# Side-chain replacements in a thioredoxin minibinder

## The starting design

The starting design was a helical minibinder of 70 residues, set against thioredoxin from Clostridiaceae.

Target: MLEVNGLNFDKEVLGEGKLVVADFWASWCNPCKMLMSILSEVSEEMGEKVKFVKINVEDNPQLAQKFNVKNLPTLMVFNEGELKDMMVGFKPKPQVKSFVQKNL

Starting binder: DEEEEEMLRVFYRMIALGSALAKGNLDREAFEELDRLFREHGERFRKSDNADAYYWVARVLRRYRELEAQ

Binder helix 1 supplied most of the interface. Its Tyr12 lay against target Val57, Pro61, Ala64, Gln65 and Val69, hydrogen-bonding to the Val69 backbone, with binder Leu8 and Ile15 on either side. Farther out, binder Glu4 and Lys23 formed salt bridges with target Lys70 and Asp59. Asn50, in a binder loop, bonded to the target backbone, and helix 3 covered target Trp28.

All structures and changes in binding described here were predicted, not measured.

## F11I, D49Q and W56F

With F11I, D49Q and W56F applied, binding was predicted to weaken. Binder Gln49 gained packing against target Asn71 and Phe56 still met target Trp28, but Ile11 made no stable contact and Leu8 lost target Gln65. No single replacement could be blamed.

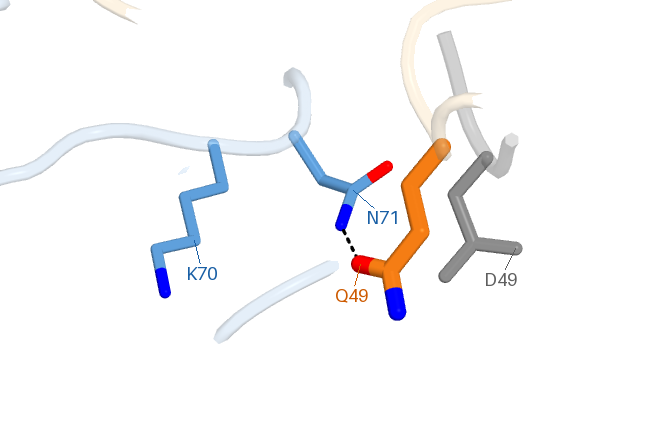
D49Q near target Lys70 and Asn71, with the old binder laid onto the new pose (old side chain gray, new orange, target residues blue). Here and below, any dashes link polar atoms that lie close in one sampled model; the text follows the consensus of the predictions, so the two can differ.

## I15Y and N50W

I15Y and N50W yielded a binder expected to grip far less firmly than the running best. Binder Ile15 had fitted against target Trp28, Val57 and Glu58, and Asn50 had bonded to the target's Lys70 backbone. The variant could not be placed reliably, so crowding by the larger rings was only an inference.

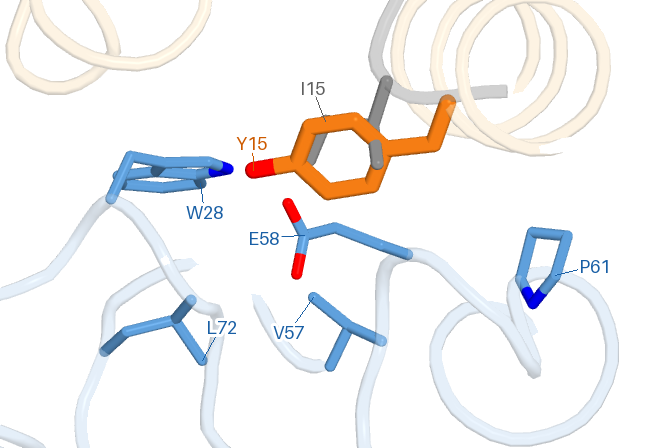
I15Y among target Trp28, Val57, Glu58, Pro61 and Leu72.

## L8R

L8R made predicted binding far worse, and no dependable pose emerged. The leucine had rested against target Gln65, Asn68 and Lys70. A long, positive arginine probably suited this spot beside a lysine poorly.

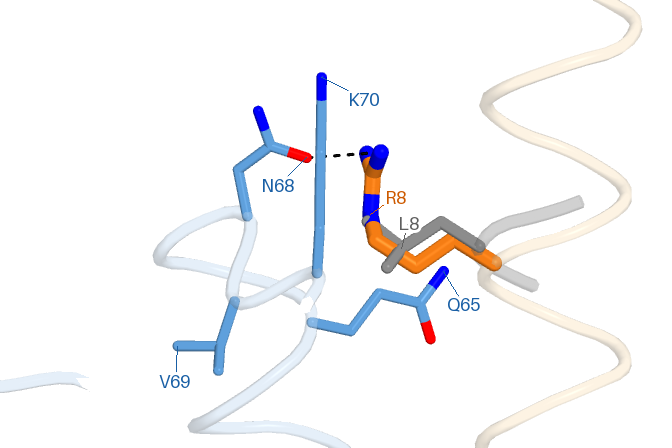
L8R beside target Gln65, Asn68, Val69 and Lys70.

## L8V, A53P and R59K

L8V, A53P and R59K were likely a setback. Binder Val8 lost target Asn68, Lys59 lost a faint contact with target Trp28, and the Asn50 hydrogen bond moved from target Lys70 to Leu72. Binder Pro53 still met Trp28 but, lacking a backbone NH, may have disturbed helix 3.

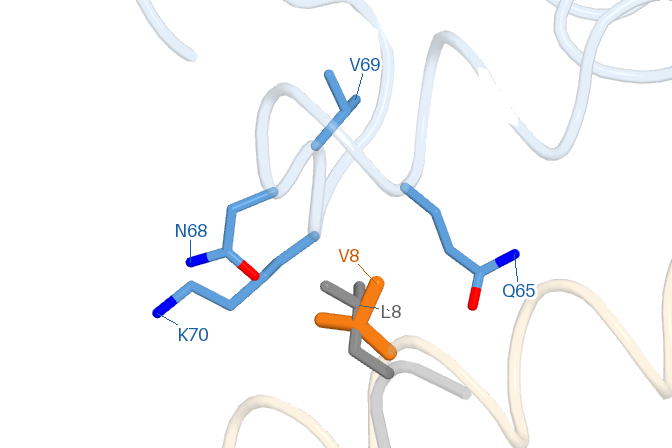
L8V beside target Gln65, Asn68, Val69 and Lys70.

## Y12V, I15N and K23N

With Y12V, I15N and K23N, modelled binding weakened sharply, leaving the pose uncertain. The binder had given up its central ring, a hydrophobic neighbor and the charge that paired with target Asp59. Any of these could have mattered.

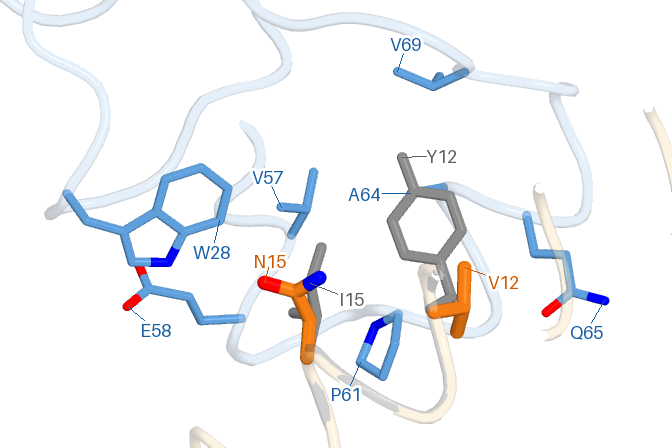
Y12V and I15N laid onto the earlier pose, near target Trp28, Val57, Pro61 and Val69.

## R9L

R9L gave a looser predicted grip than the running best. The leucine packed against target Gln65, which the arginine had only grazed, so the contacts did not explain the loss.

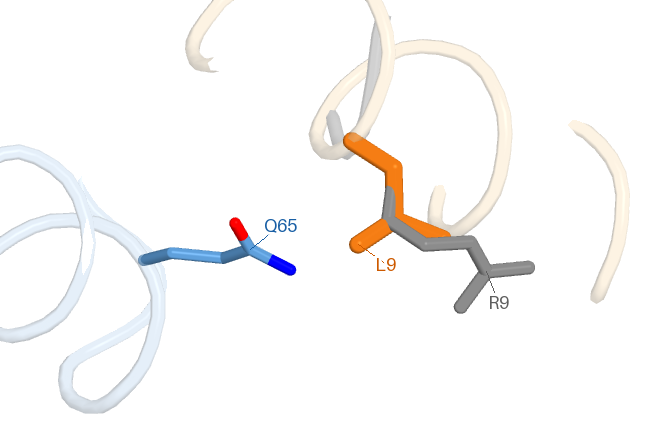
R9L beside target Gln65.

## Y12F, D49H and A53F

Y12F, D49H and A53F made computed binding much worse. Binder His49 gained a hydrogen bond to target Asn71, and Phe53 and Phe11 both met target Trp28. However, binder Phe12 lost target Val57 and had no hydroxyl to bond with the Val69 backbone, which may have outweighed the gains.

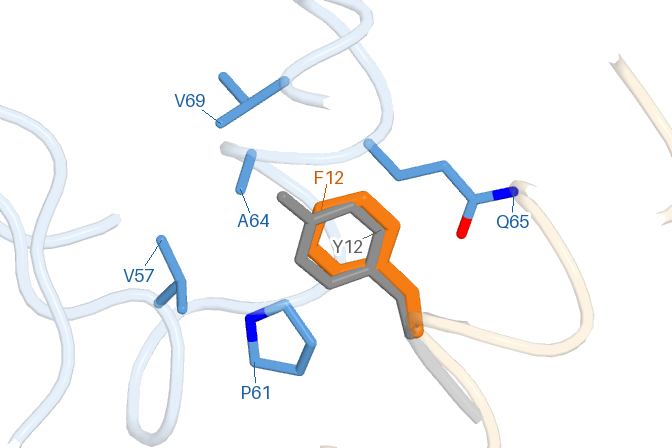
Y12F among target Val57, Pro61, Ala64, Gln65 and Val69.

## R9Q and D52N

R9Q with D52N was likely a large setback. Binder Gln9 settled against target Gln65 and Asn52 stayed on target Trp28, so packing offered no explanation. Each replacement removed a charge, which may have contributed.

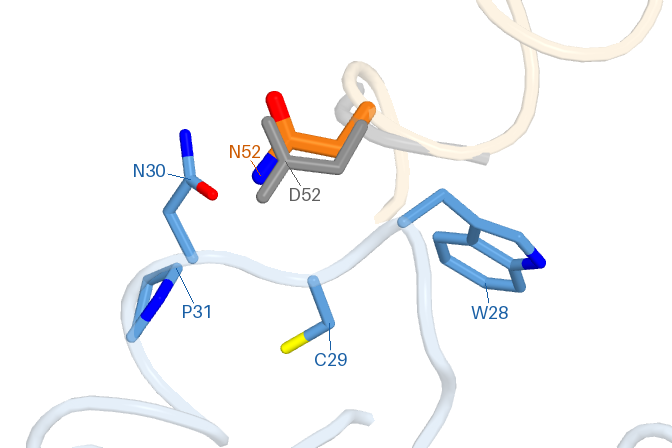
D52N near target Trp28, Cys29, Asn30 and Pro31.

## S19T

With S19T applied, binding was expected to strengthen. The threonine kept the serine's packing against target Glu58 but not its backbone hydrogen bond. The extra methyl group may have given a snugger fit. This variant became the running best.

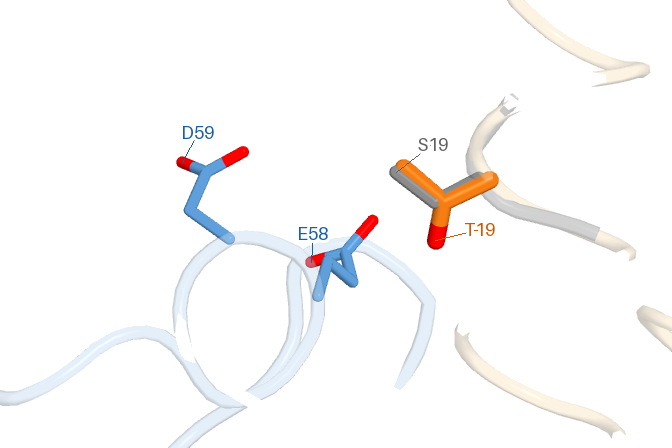
S19T beside target Glu58 and Asp59.

## E4P and F11L

E4P and F11L yielded a binder predicted to hold less firmly than the running best. Binder Leu11, like the phenylalanine, only brushed target Lys70, while Asp49 gained packing against target Asn71. Binder Pro4 gave up the salt bridge to Lys70, a plausible cost.

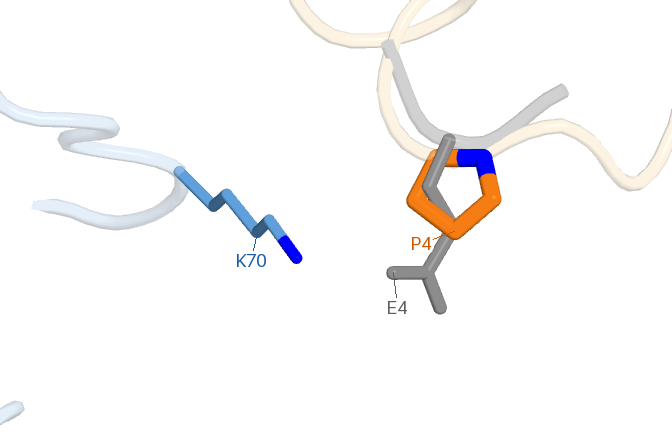
E4P beside target Lys70.

## T19Y

T19Y made modelled binding far worse, with no trustworthy pose. Serine and threonine had both fitted against target Glu58, suggesting that the site had too little room for a ring.

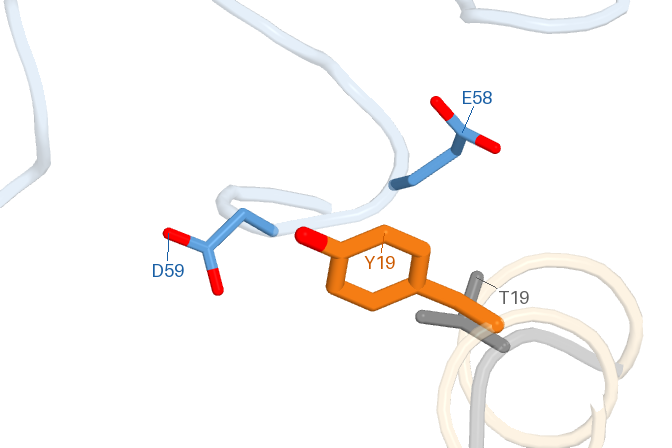
T19Y beside target Glu58 and Asp59.

## D49A

D49A was likely a wash and was not kept. Aspartate and alanine each only skimmed target Asn71, so the carboxylate apparently contributed little.

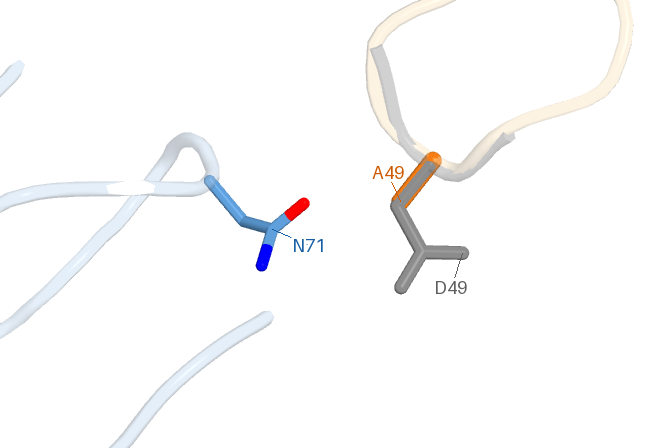
D49A beside target Asn71.

## L8V and V57F

With L8V and V57F, predicted binding strengthened, and both were carried forward. Binder Val8 kept the leucine's partners, Arg9 gained packing against target Gln65, and Asp52 left target Trp28. Binder Phe57 made no lasting target contact, so any effect it had was presumably indirect. Having also appeared in a losing variant, L8V could not take the credit alone.

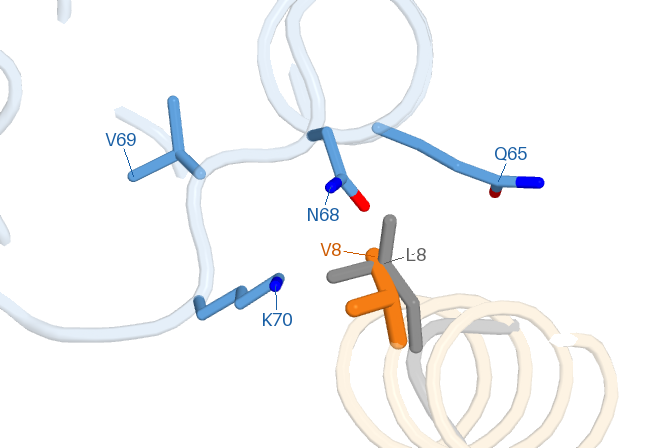
L8V with target Gln65, Asn68, Val69 and Lys70.

## D49T, N50S and W56R

D49T, N50S and W56R gave a much weaker computed grip than the running best. Binder Thr49 hydrogen-bonded to target Asn71 and Ser50 kept the bond to the Lys70 backbone, but Ile15 lost target Val57 and Thr19 lost target Glu58. Binder Arg56 still reached target Trp28, though perhaps as a poor substitute for a broad aromatic ring.

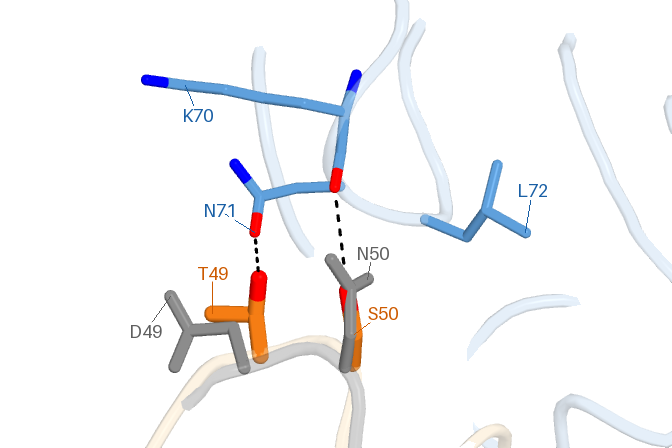
N50S and D49T near target Lys70, Asn71 and Leu72.

## A20P, K23R and D49A

A20P, K23R and D49A made predicted binding better, and all were kept. Binder Lys23 had by then lost steady contact with the target, and Arg23 restored the salt bridge to target Asp59, possibly through its longer reach. Binder Ala49 and Ala16 gained packing against target Asn71 and Pro61, respectively. Binder Pro20 had no regular target partner, and the individual contributions were unresolved.

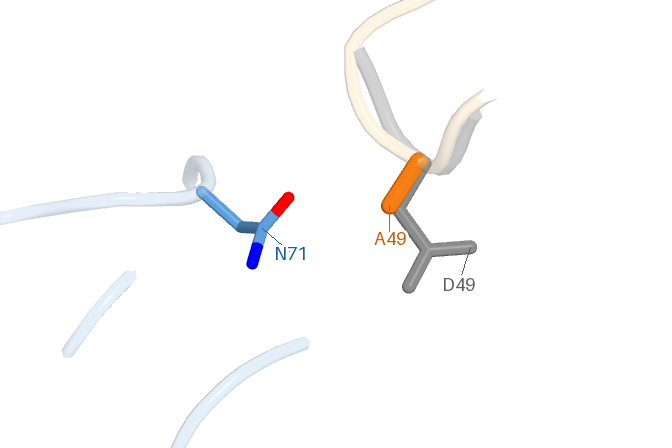
D49A next to target Asn71.

## E4D, V8E and Y12I

E4D, V8E and Y12I were likely a step back. The binder's shorter Asp4 lost the salt bridge to target Lys70, which was the only partner left to Glu8. Binder Ile12 lost target Val57 and the Val69 hydrogen bond. New packing of binder Phe11 against target Lys70, Asn71 and Leu72 apparently did not compensate.

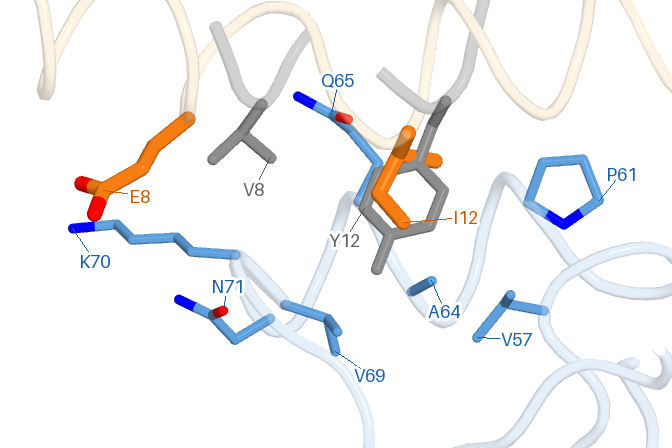
Y12I and V8E near target Val57, Pro61, Gln65, Val69 and Lys70.

## R23K and D52N

With R23K and D52N applied, binding was expected to weaken. Binder Lys23 scarcely reached target Asp59. Binder Asp52 had been packing against target Cys29 and bonding to the Asn30 backbone, whereas Asn52 made only glancing contacts. Both conservative replacements thus cost a polar interaction.

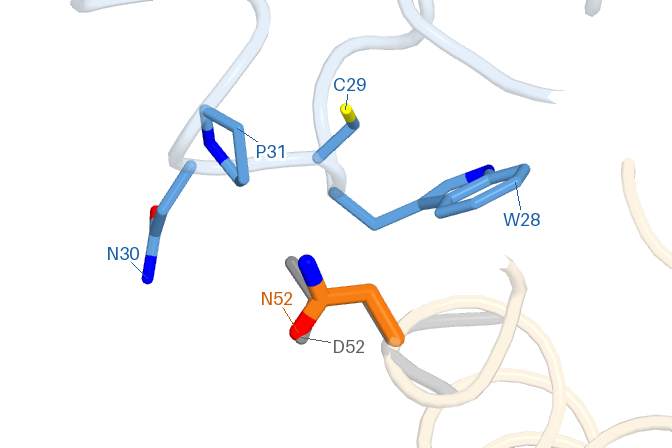
D52N beside target Trp28, Cys29, Asn30 and Pro31.

## A49L and W56V

A49L and W56V yielded a binder modelled to grip far less firmly than the running best. Binder Leu49 met target Lys70 instead of Asn71, and Val56 offered target Trp28 a smaller surface. Hydrogen bonds from binder Asn50 to target Asn71 and from binder Asp52 to target Asn30 disappeared, suggesting that the binder had shifted.

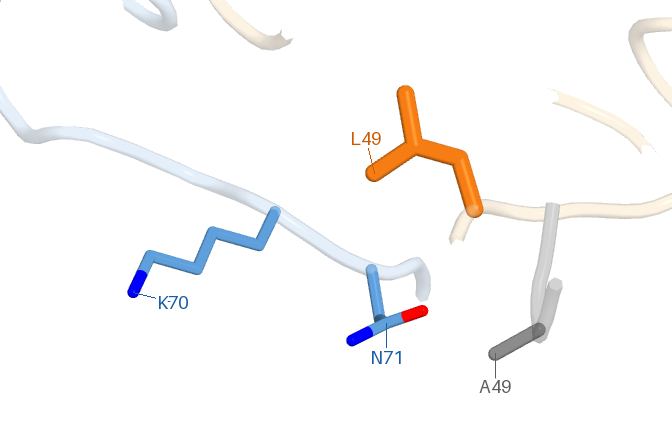
A49L near target Lys70 and Asn71, with the old binder laid onto the new pose.

## Y12V

Y12V made predicted binding far worse. The valine still touched target Pro61, Ala64 and Gln65 but lost Val57 and Val69, including the backbone hydrogen bond. Binder Phe11 picked up target Val69, Lys70 and Leu72 without rescuing the variant. This isolated replacement suggested that the tyrosine's reach, its hydroxyl or both mattered.

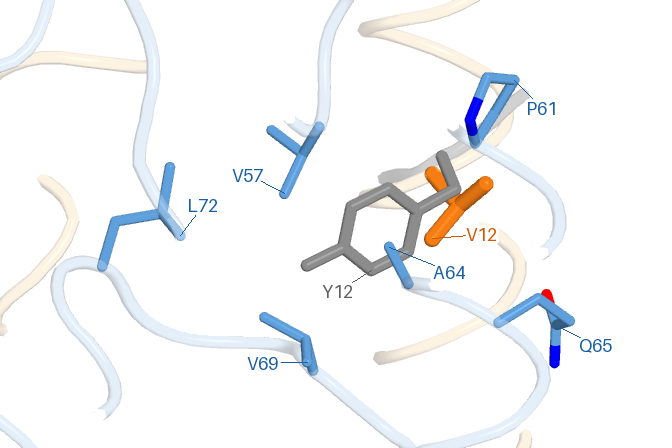
Y12V among target Val57, Pro61, Ala64, Gln65, Val69 and Leu72.

## The final design

The overall best combined L8V, S19T, A20P, K23R, D49A and V57F, and was predicted to bind far better than the start.

Final binder: DEEEEEMVRVFYRMIALGTPLARGNLDREAFEELDRLFREHGERFRKSANADAYYWFARVLRRYRELEAQ

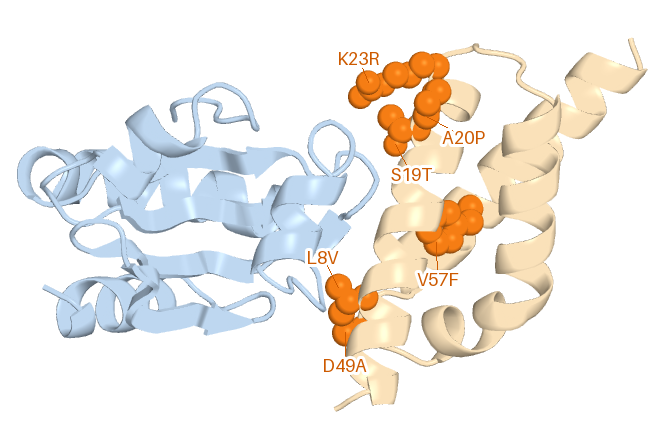
The final complex, with the target pale blue, the binder pale orange and side chains that differ from the start as orange spheres.

## What this target wanted from a binder

The predictions favored tyrosine at binder position 12, spanning target Val57, Pro61, Ala64 and Gln65 and bonding to the Val69 backbone. Around it they favored aliphatic side chains at 8 and 15 and a compact threonine at 19.

On evidence from combined replacements, they also favored binder Glu4 and Arg23 opposite target Lys70 and Asp59, and binder Trp56 against target Trp28. Binder Asn50 and Asp52 supplied hydrogen bonds to the target backbone, while alanine sufficed at binder position 49.

The clearest things to avoid in the binder were arginine at 8, a small side chain at 12 and a bulky ring at 19. Every variant that replaced binder Arg9, Ile15, Asp52 or Trp56 also lost predicted binding, sometimes despite gaining contacts.